# Fitting an antibody to a PTS EIIB domain

A tyrosine on a loop of the target sits where the two antibody chains meet, held by side chains from both. The target is a PTS EIIB type-3 domain-containing protein from Erysipelotrichales, and the binder is an antibody Fv. None of these binders has been made or tested; all structures and binding effects are predictions.

Target sequence: MIKAILVCTQGMSTNIMKMKIEEAAKNDQKELDIQAVGLDELDTYLKGTDIVILGPQIKYAEKMIREQLDKVDSQILMMCMEPADFGLMRGTVVYQKMLDCLKQQ

Starting design: VH: QVQLVQSGAEVKKPGASVKVSCKAFGYTSTYSVVHWVRQAPGQGLEWVGWILIASGDTKYAQKFQGRVTMTRDTSISTAYMELSRLRSDDTAVYYCARVPLTFDPELKTVWGQGTMVTVSS VL: DIQMTQSPSSVSASVGDRVTIACRASQDIYFFLNWYQQRPGKAPQLLIYAADNLESGVPSRFSGSGSGTDFTLTINSLQPEDFATYYCQQDVDEELTFGGGTKLEIK

Modelled complex:
Amino acid sequence: MIKAILVCTQGMSTNIMKMKIEEAAKNDQKELDIQAVGLDELDTYLKGTDIVILGPQIKYAEKMIREQLDKVDSQILMMCMEPADFGLMRGTVVYQKMLDCLKQQ
Amino acid sequence: QVQLVQSGAEVKKPGASVKVSCKAFGYTSTYSVVHWVRQAPGQGLEWVGWILIASGDTKYAQKFQGRVTMTRDTSISTAYMELSRLRSDDTAVYYCARVPLTFDPELKTVWGQGTMVTVSS
Amino acid sequence: DIQMTQSPSSVSASVGDRVTIACRASQDIYFFLNWYQQRPGKAPQLLIYAADNLESGVPSRFSGSGSGTDFTLTINSLQPEDFATYYCQQDVDEELTFGGGTKLEIK
């Protein structure tokens, strides 16, 4: 099972993106636990997480989040979602990029 | 709701510096970005830069690189913008705008009332 | 760098008129487009976010449309309080870029 955190601000687009990533995982016959959270909730979800995916609106905090992850477990992976992938609701693309990150371990 | 209150109007001579404050009232969180945007008289809106309140990380527009410094004091919920080596074309109203980075739909982007900075000899 | 072009730069209209304001981005900004209203002597106020979503408290006579590079703000049945300057603004990157503004004046 892959455990992922999607760090975003609240919005309908965030919920749609989460659902499309879940659909991609189901279609690939992979078990995925993905949770959408804000920056203020991130710490409570970090233990046991494989990868953190940053929404475009959170890119301001990329450096700070990497430092937080390293304090908990330096093996936790991080990726930033491209604006195009979020803007066009490319759930399958984001899912594949997540898999590519996980393989680099 | 959050309210942003900025420091009062300033009159400066060319070559001086100005430091504008932006204090947040109400429910506040360090998980926010403060943008600074200025508006010269009769002109449009111009982005100056941002500061991430939790970390102090900044990004400045290229035009202001080397002349602007953004800081904050989280103990008093206040962000600052300092502009040095002032010129007459720095005369503008300077706004702060706070963008929340939380998942709470009740928290919204809020603007300060603006601070007029006049640079004249 | 992303450039935002608004047209027209000004428009004269009467109460009750329908007005459209155009905004064009120099590159694809998808739906990352906001519209602001600025009344004289006041801070800008957000009207529309993500191209077509009304901010809470904004009257339904305002609407936004478009995606990609071409966007429109429409005001149906102008009211006296709508005479202001309107700005589009992109936030696809961390740098806020505003259009030049459209001044809406009473005829």
């Amino acid at each position: 099972m892959i455990k992922a955190i999607l760090v975003c601000t609240q919005g309908m687009s965030t919920n749609i993106m989460k659902m499309k990533i879940e659909e991609a995982a189901k279609n690939d016959q992979k078990e995925l636990d993905i949770q959408a959270v804000g920056l203020d909730e991130l710490d409570t979800y970090l233990k046991g997480t494989d990868i953190v995916i940053l929404g475009p609106q959170i890119k301001y905090a990329e450096k700070m989040i990497r430092e937080q992850l390293d304090k908990v477990d330096s093996q936790i992976l991080m990726m930033c979602m491209e604006p195009a992938d979020f803007g066009l609701m490319r759930g399958t693309v984001v899912y594949q990029k997540m898999l590519d990150c996980l393989k680099q371990q | 709701q959050v309210q942003l209150v900025q420091s009062g109007a300033e009159v400066k001579k060319p070559g001086a510096s100005v430091k504008v404050s932006c204090k947040a009232f109400g429910y506040t969180s360090t998980y926010s970005v403060v943008h600074w945007v200025r508006q010269a008289p009769g002109q449009g809106l111009e982005w100056v830069g941002w500061i991430l309140i939790a970390s102090g990380d900044t990004k400045y527009a290229q035009k202001f690189q080397g002349r602007v410094t953004m800081t904050r004091d989280t103990s008093i919920s206040t962000a600052y913008m300092e502009l040095s080596r002032l010129r007459s074309d720095d005369t503008a109203v300077y706004y702060c705008a706070r963008v929340p980075l939380t998942f709470d739909p009740e928290l919204k982007t809020v603007w300060g009332q603006g601070t007029m900075v006049t640079v004249s000899s | 760098d992303i450039q935002m072009t608004q047209s027209p730069s000004s428009v004269s209209a009467s109460v009750g008129d329908r007005v459209t304001i155009a905004c064009r981005a120099s590159q694809d900004i998808y739906f990352f487009l906001n519209w602001y209203q600025q009344r004289p002597g006041k801070a800008p106020q957000l009207l529309i976010y993500a191209a077509d979503n009304l901010e809470s408290g904004v009257p339904s006579r305002f609407s936004g449309s478009g995606s990609g590079t071409d966007f429109t703000l429409t005001i149906n049945s102008l009211q006296p309080e709508d005479f202001a300057t309107y700005y589009c603004q992109q936030d696809v990157d961390e740098e806020l870029t505003f259009g030049g503004g459209t001044k809406l004046e009473i005829k």

Numbering runs sequentially along each chain, not by an antibody scheme. Binder residues carry VH or VL, and unprefixed residues belong to the target.

The tyrosine, Tyr60, lies against VH Val33, VH His35 and VH Trp50 and hydrogen-bonds to the histidine. Nearby, CDR-H2 covers Ala61 and Met64 and forms a salt bridge with Lys63. CDR-H3 meets the stretches around Cys8 and Leu39, while the aromatic residues of CDR-L1 cover the helix from Pro83 to Leu88. Each design applies its swaps to the working design, meaning the best so far.

## 1. VL F32W

The binder is modified through VL F32W, and its predicted affinity falls. The tryptophan keeps the phenylalanine's contacts with Pro83 and Phe86, but its CDR-L1 neighbour VL Phe31 loses Phe86. The larger ring may disturb how the adjacent aromatics share this helix.

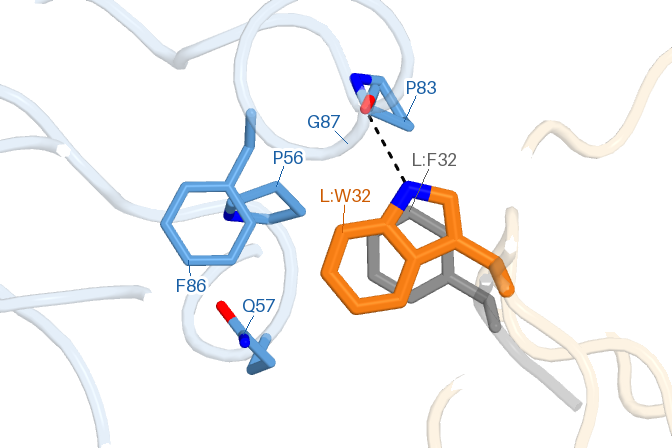
VL F32W near Pro83 and Phe86, with the old side chain gray, the new one orange and target residues blue. The close-ups each come from a single predicted structure, whose polar contacts are dashed; a bond that most other predictions lack is treated as absent in the text.

## 2. VH L52I/F103Y and VL F32A

When VH L52I/F103Y and VL F32A are tried, modelled binding drops sharply. The original residues touch separate patches: VH Leu52 at Ala61 and Met64, VH Phe103 around Cys8 and Val37, and VL Phe32 at Pro83 and Phe86. No reliable bound arrangement emerges, so the new contacts are unknown and no single swap can be blamed.

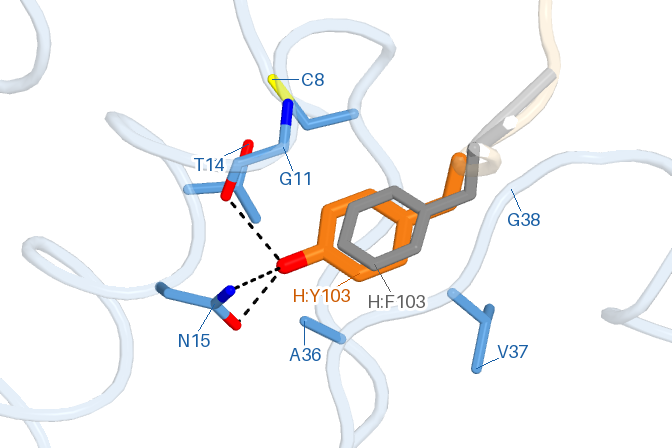
VH F103Y with target residues Cys8, Thr14 and Val37.

## 3. VH D57N/L101V and VL Y30N

With VH D57N/L101V and VL Y30N, predicted affinity falls steeply. The swaps neutralize the partner of Lys63, shorten the side chain against Leu39, and remove the ring covering Pro83, Ala84 and Leu88. Each could be costly, but the complex is too uncertain to show which contacts survive.

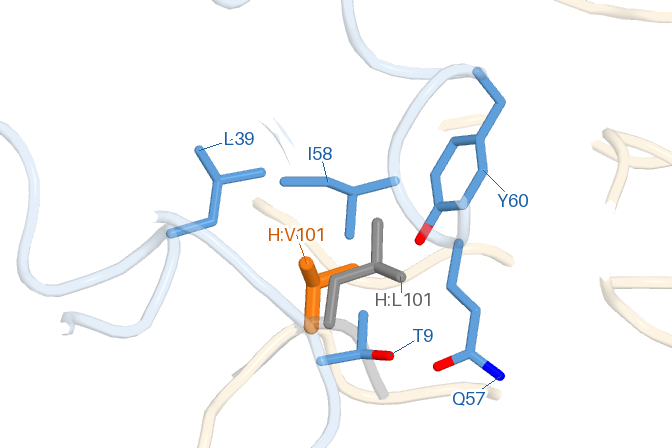
VH L101V with target residues Thr9, Leu39 and Tyr60.

## 4. VH V33L/T102S and VL Y30F

The changes here are VH V33L/T102S and VL Y30F, and computed affinity holds about steady. VH Ser102 hydrogen-bonds to Asp40 where threonine only packed, and VH Leu101 adds a backbone bond to the same residue. VL Phe30 keeps the tyrosine's contacts and adds Gly87.

VH Leu33 still touches Tyr60, but VH His35 loses that ring and its hydrogen bond, and VH Tyr31 leaves Met64. Gains and losses may cancel. The swaps are not kept.

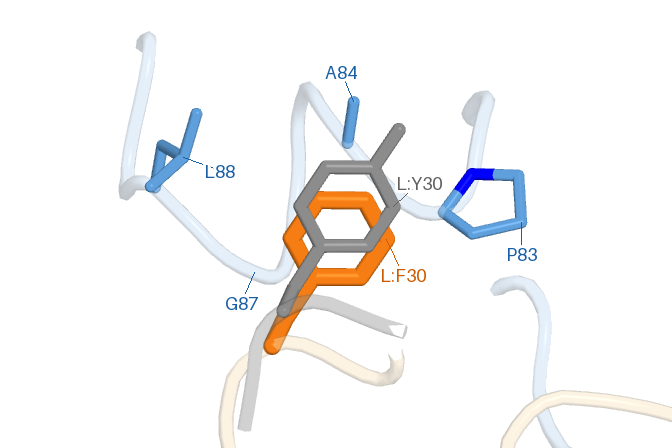
VL Y30F with target residues Pro83, Ala84, Gly87 and Leu88.

## 5. VH L52V

VH L52V is tried alone, and binding drops sharply in the model. This CDR-H2 leucine rests on Ala61 and Met64, whereas the valine variant cannot be placed with confidence. Valine is shorter and branches next to the backbone, which suggests that this hydrophobic patch needs leucine's reach or shape.

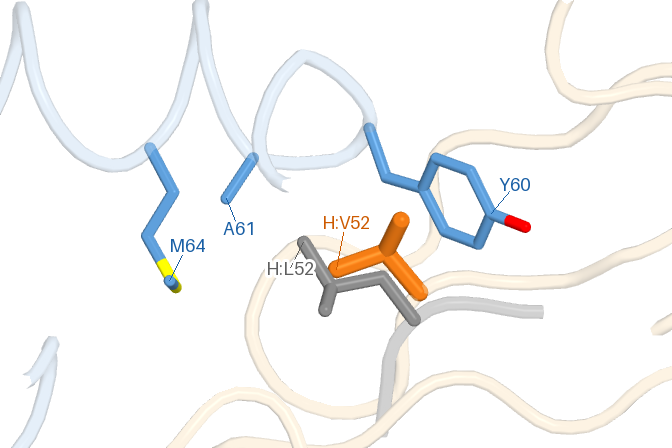
VH L52V with target residues Tyr60, Ala61 and Met64.

## 6. VH L52I/T102N/F103Y

With VH L52I/T102N/F103Y, expected affinity falls a long way. Isoleucine shifts the branch point beside Met64, asparagine replaces the threonine against Asp40, and tyrosine adds a hydroxyl to the ring near Cys8. The resulting contacts are unresolved. Design 2 shares VH L52I/F103Y, casting suspicion on that pair without separating its members.

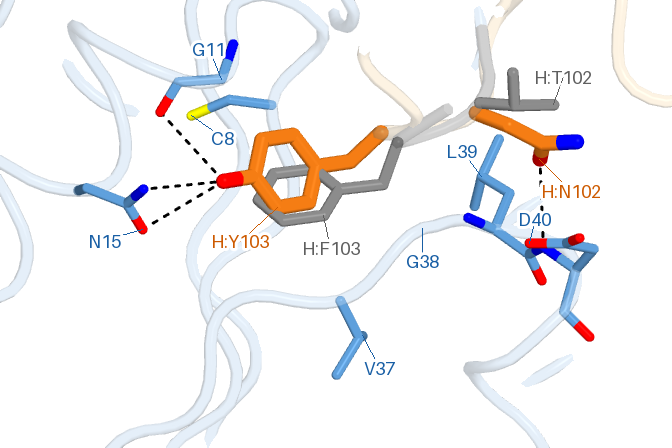
VH T102N/F103Y with target residues Cys8, Val37, Leu39 and Asp40.

## 7. VH D57Q

The binder is altered through VH D57Q, and its predicted affinity falls. The CDR-H2 aspartate forms a salt bridge with Lys63, while neutral glutamine only grazes Lys63 and Tyr60. Losing a negative charge near the lysine is the likely cost.

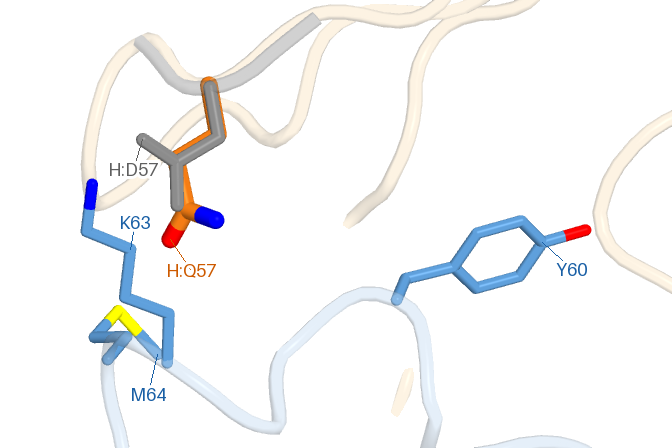
VH D57Q with target residues Tyr60, Lys63 and Met64.

## 8. VL F32Y

On trying VL F32Y, modelled binding stays roughly level. Tyrosine retains Pro83 and Phe86, reaches Gly87 and hydrogen-bonds to the Pro83 backbone. A hydroxyl must give up water to make such a bond, which may explain why the extra contacts bring no clear benefit. The working design keeps phenylalanine.

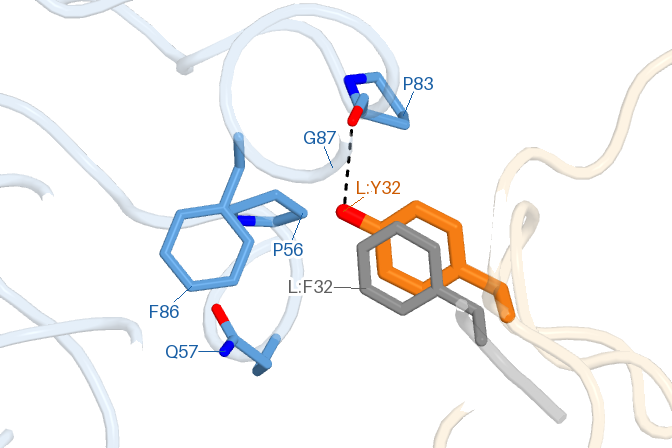
VL F32Y with target residues Pro83, Phe86 and Gly87.

## 9. VH L101V/T102G and VL F31I

With VH L101V/T102G and VL F31I, computed affinity falls heavily. CDR-H3 gives up side-chain bulk against Leu39 and Asp40, and CDR-L1 loses the ring on Phe86 and Gly87. Glycine may also loosen its loop, but without a dependable structure these explanations remain conjecture.

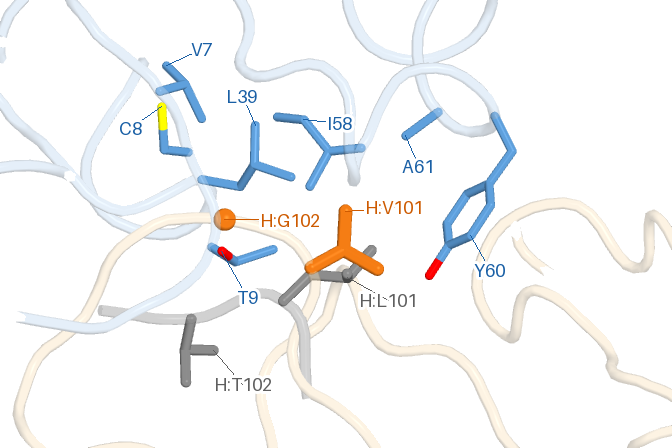
VH L101V/T102G with target residues Thr9, Leu39, Ile58 and Tyr60.

## 10. VH D57E/T102I and VL F32H

The swaps are VH D57E/T102I and VL F32H, and predicted affinity is far lower. They lengthen the acid facing Lys63, put a purely hydrophobic group by Asp40, and offer Pro83 and Phe86 a smaller, more polar ring. The latter two look chemically unfavourable, although the model gives no trustworthy contacts to confirm either.

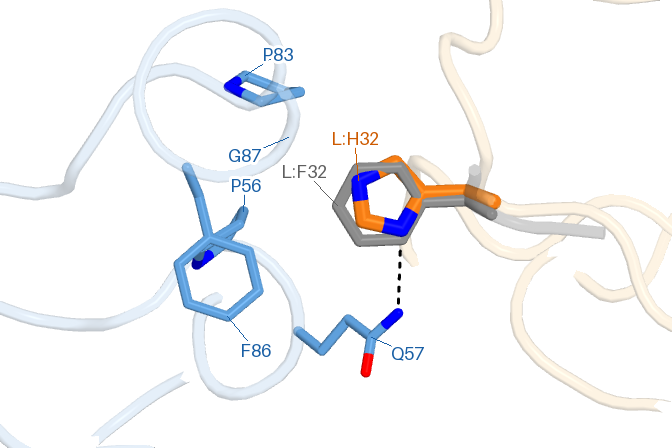
VL F32H with target residues Pro56, Pro83 and Phe86.

## 11. VH T28I/D57E/F103M

When VH T28I/D57E/F103M is tried, binding holds about steady in the model. VH position 28, in CDR-H1, has no lasting target contact before or after. VH Glu57 lacks the aspartate's salt bridge and merely brushes Tyr60 and Lys63. VH Met103 keeps the phenylalanine's partners except Gln10, and VH His35 loses its packing against Tyr60.

The patch around Cys8 therefore seems not to require an aromatic ring. The working design is unchanged.

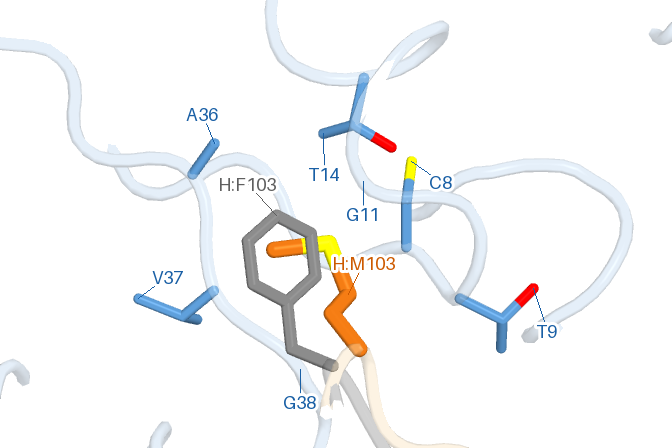
VH F103M with target residues Cys8, Thr9, Thr14 and Val37.

## 12. VH W50M/A54Y/T102Q

With VH W50M/A54Y/T102Q, expected affinity falls sharply. The new side chains touch the same partners as the old ones: Tyr60, Met64 and Asp40, respectively. However, VH His35 loses both its packing and its hydrogen bond with Tyr60, and VH Phe103 leaves Thr9.

Disturbance around Tyr60 may outweigh the gains elsewhere, which include a hydrogen bond from VL Asp91 to Gln57. The share due to each swap is unknown.

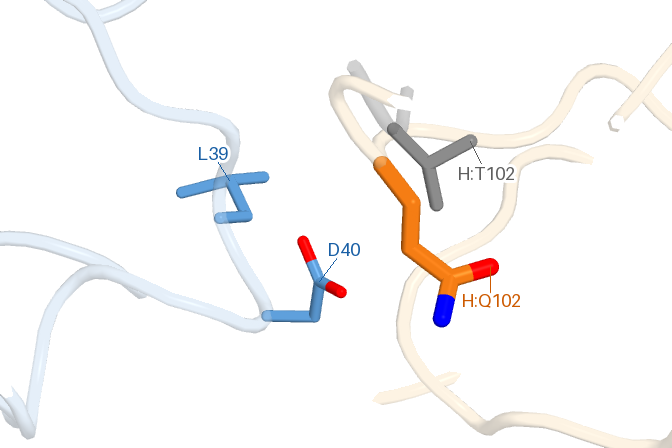
VH T102Q with target residues Leu39 and Asp40.

## 13. VH V33L

The binder is modified through VH V33L alone, and its predicted affinity falls steeply. The larger CDR-H1 residue still meets Tyr60, but VH His35 loses its hold on that tyrosine and VH Tyr31 loses Met64. Leucine plausibly crowds the site.

Design 4 shows the same losses with little net change, so its accompanying swaps probably compensate. A neutral combination can conceal a harmful member.

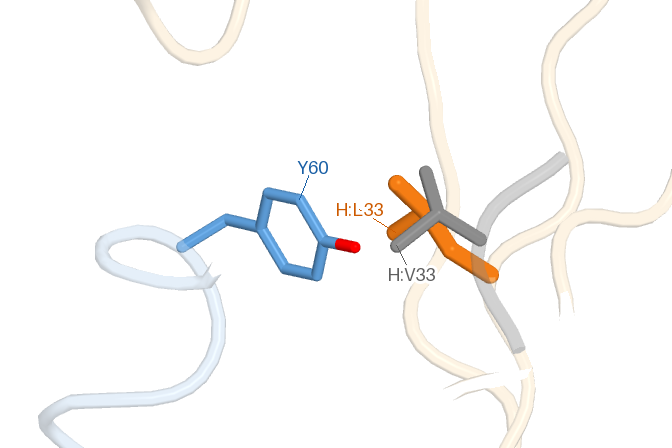
VH V33L with target residue Tyr60.

## 14. VH L101V

VH L101V is tried by itself, and modelled binding drops greatly. This CDR-H3 leucine lies against Leu39, and their backbones share a hydrogen bond. The valine variant yields no convincing complex.

Branching close to the backbone may distort the loop while the shorter side chain weakens packing. This swap could by itself account for the predicted losses in designs 3 and 9.

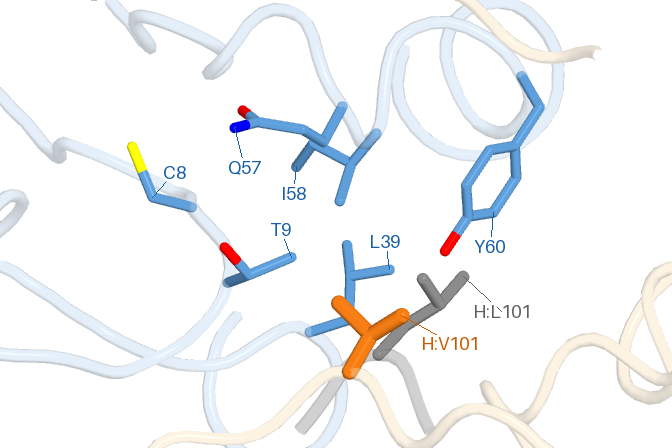
VH L101V with target residues Thr9, Leu39, Ile58 and Tyr60.

## 15. VL D93E

With VL D93E, predicted affinity rises. The CDR-L3 aspartate has no steady partner on the target, but glutamate, one methylene longer, forms a salt bridge with Lys59 and packs against both Lys59 and Pro83. The extra reach probably puts an existing charge to use.

Nearby, VL Phe32 trades Pro83 for Gly87 and VL Asp91 gains a backbone hydrogen bond to Gln57, while VH Tyr31 loses Met64. The swap enters the working design.

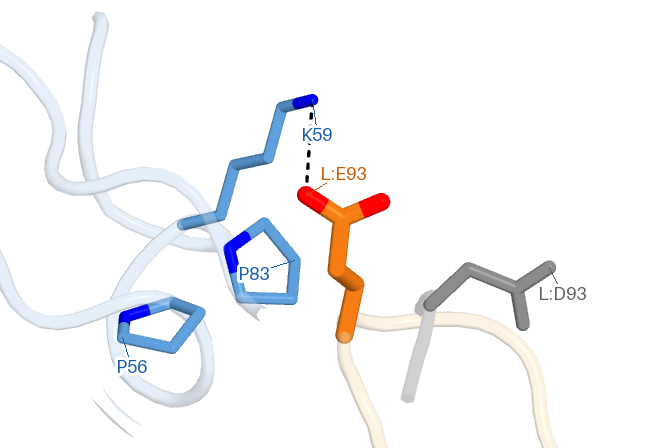
VL D93E with target residues Pro56, Lys59 and Pro83.

## 16. VH D57E/F103L/T109V

The working design is modified through VH D57E/F103L/T109V, and its computed affinity rises. VH Leu103 keeps Cys8, Thr9, Ala36 and Val37, gives up Thr14 and Gly38, and picks up Gln10. VH position 109, also in CDR-H3, has no persistent target contact with either side chain.

VH Glu57 again loses the salt bridge and only skims Tyr60 and Lys63. Unlike glutamine, it may preserve some longer-range attraction to the lysine. The contacts do not clearly explain the gain, and the three swaps are carried forward together.

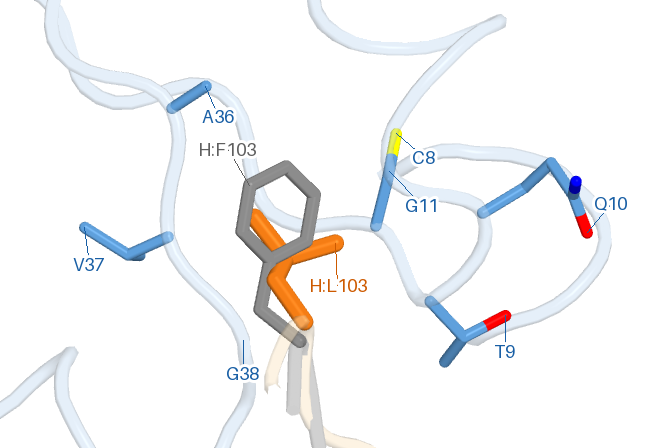
VH F103L with target residues Cys8, Thr9, Gln10 and Val37.

## 17. VL Y30W

When VL Y30W is tried, binding drops in the model. Tryptophan covers Pro83, Ala84, Gly87 and Leu88, just as tyrosine does in the working design. However, VL Glu93 loses its salt bridge to Lys59 and its contact with Pro83. As in design 1, a bulkier CDR-L1 ring seems to unsettle a neighbour, and the swap is set aside.

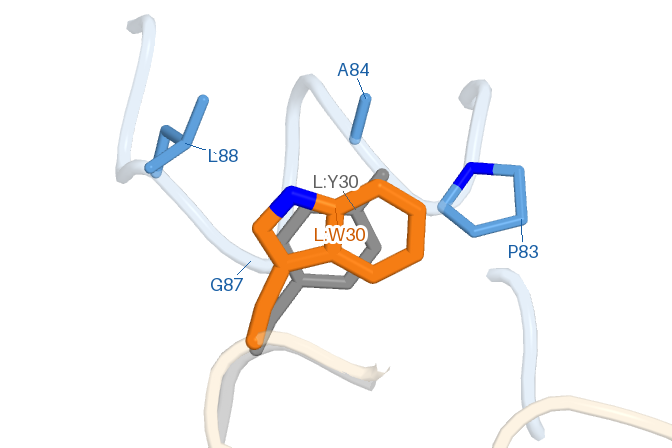
VL Y30W with target residues Pro83, Ala84, Gly87 and Leu88.

## 18. VL E94T

With VL E94T, predicted affinity rises. In the working design this CDR-L3 glutamate packs only against Tyr60, whereas threonine meets both Tyr60 and Lys59. VL Phe32 also gains Pro56, although VH Leu101 loses Ile58 and VL Phe31 loses Ser13.

Since VL Glu93 already pairs with Lys59, a compact neutral residue may fit better here than a second acid. The swap is kept.

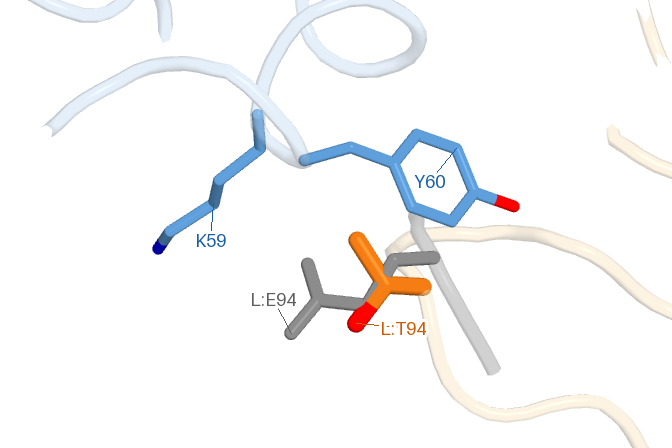
VL E94T with target residues Lys59 and Tyr60.

## What this target wants from a binder

Design 18 is the best overall. It carries VH D57E/F103L/T109V and VL D93E/E94T, and is predicted to bind far better than the starting design, with a confidently modelled interface.

Final design: VH: QVQLVQSGAEVKKPGASVKVSCKAFGYTSTYSVVHWVRQAPGQGLEWVGWILIASGETKYAQKFQGRVTMTRDTSISTAYMELSRLRSDDTAVYYCARVPLTLDPELKVVWGQGTMVTVSS VL: DIQMTQSPSSVSASVGDRVTIACRASQDIYFFLNWYQQRPGKAPQLLIYAADNLESGVPSRFSGSGSGTDFTLTINSLQPEDFATYYCQQDVETELTFGGGTKLEIK

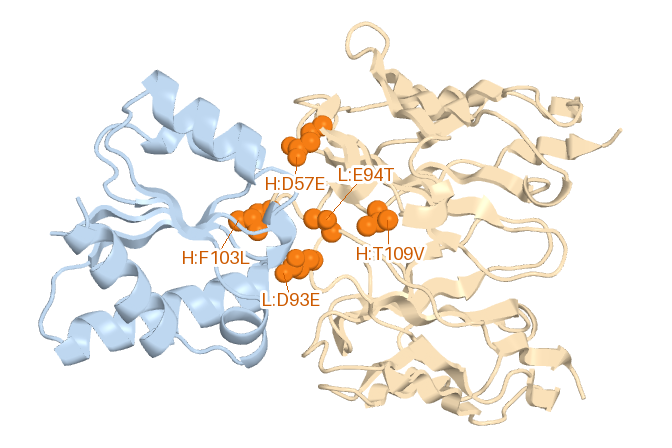
The whole final complex, with the target pale blue, the binder pale orange and the side chains that differ from the start as orange spheres.

The predictions favor a close fit around Tyr60, with a small valine at VH 33, a hydrogen-bonding histidine at VH 35 and tryptophan retained at VH 50. They favor leucine at VH 52 for Ala61 and Met64, and at VH 101 for Leu39. Near Cys8, VH 103 accepts nonpolar phenylalanine, methionine or leucine. Threonine or serine appears to suit VH 102 beside Asp40, although swaps at these last two positions occur only in combinations.

Lys59 is best served by an acid long enough to reach it from VL 93, with threonine alongside at VL 94. Near Lys63, an acid at VH 57 seems preferable even without a direct salt bridge. The helix from Pro83 to Leu88 suits phenylalanine or tyrosine rings across VL 30 to 32.

The predictions argue against valine at VH 52 or VH 101, leucine alone at VH 33, glutamine at VH 57, and tryptophan at VL 30 or VL 32. On this surface, a larger side chain can keep its own contacts while costing a neighbour its hold on the target.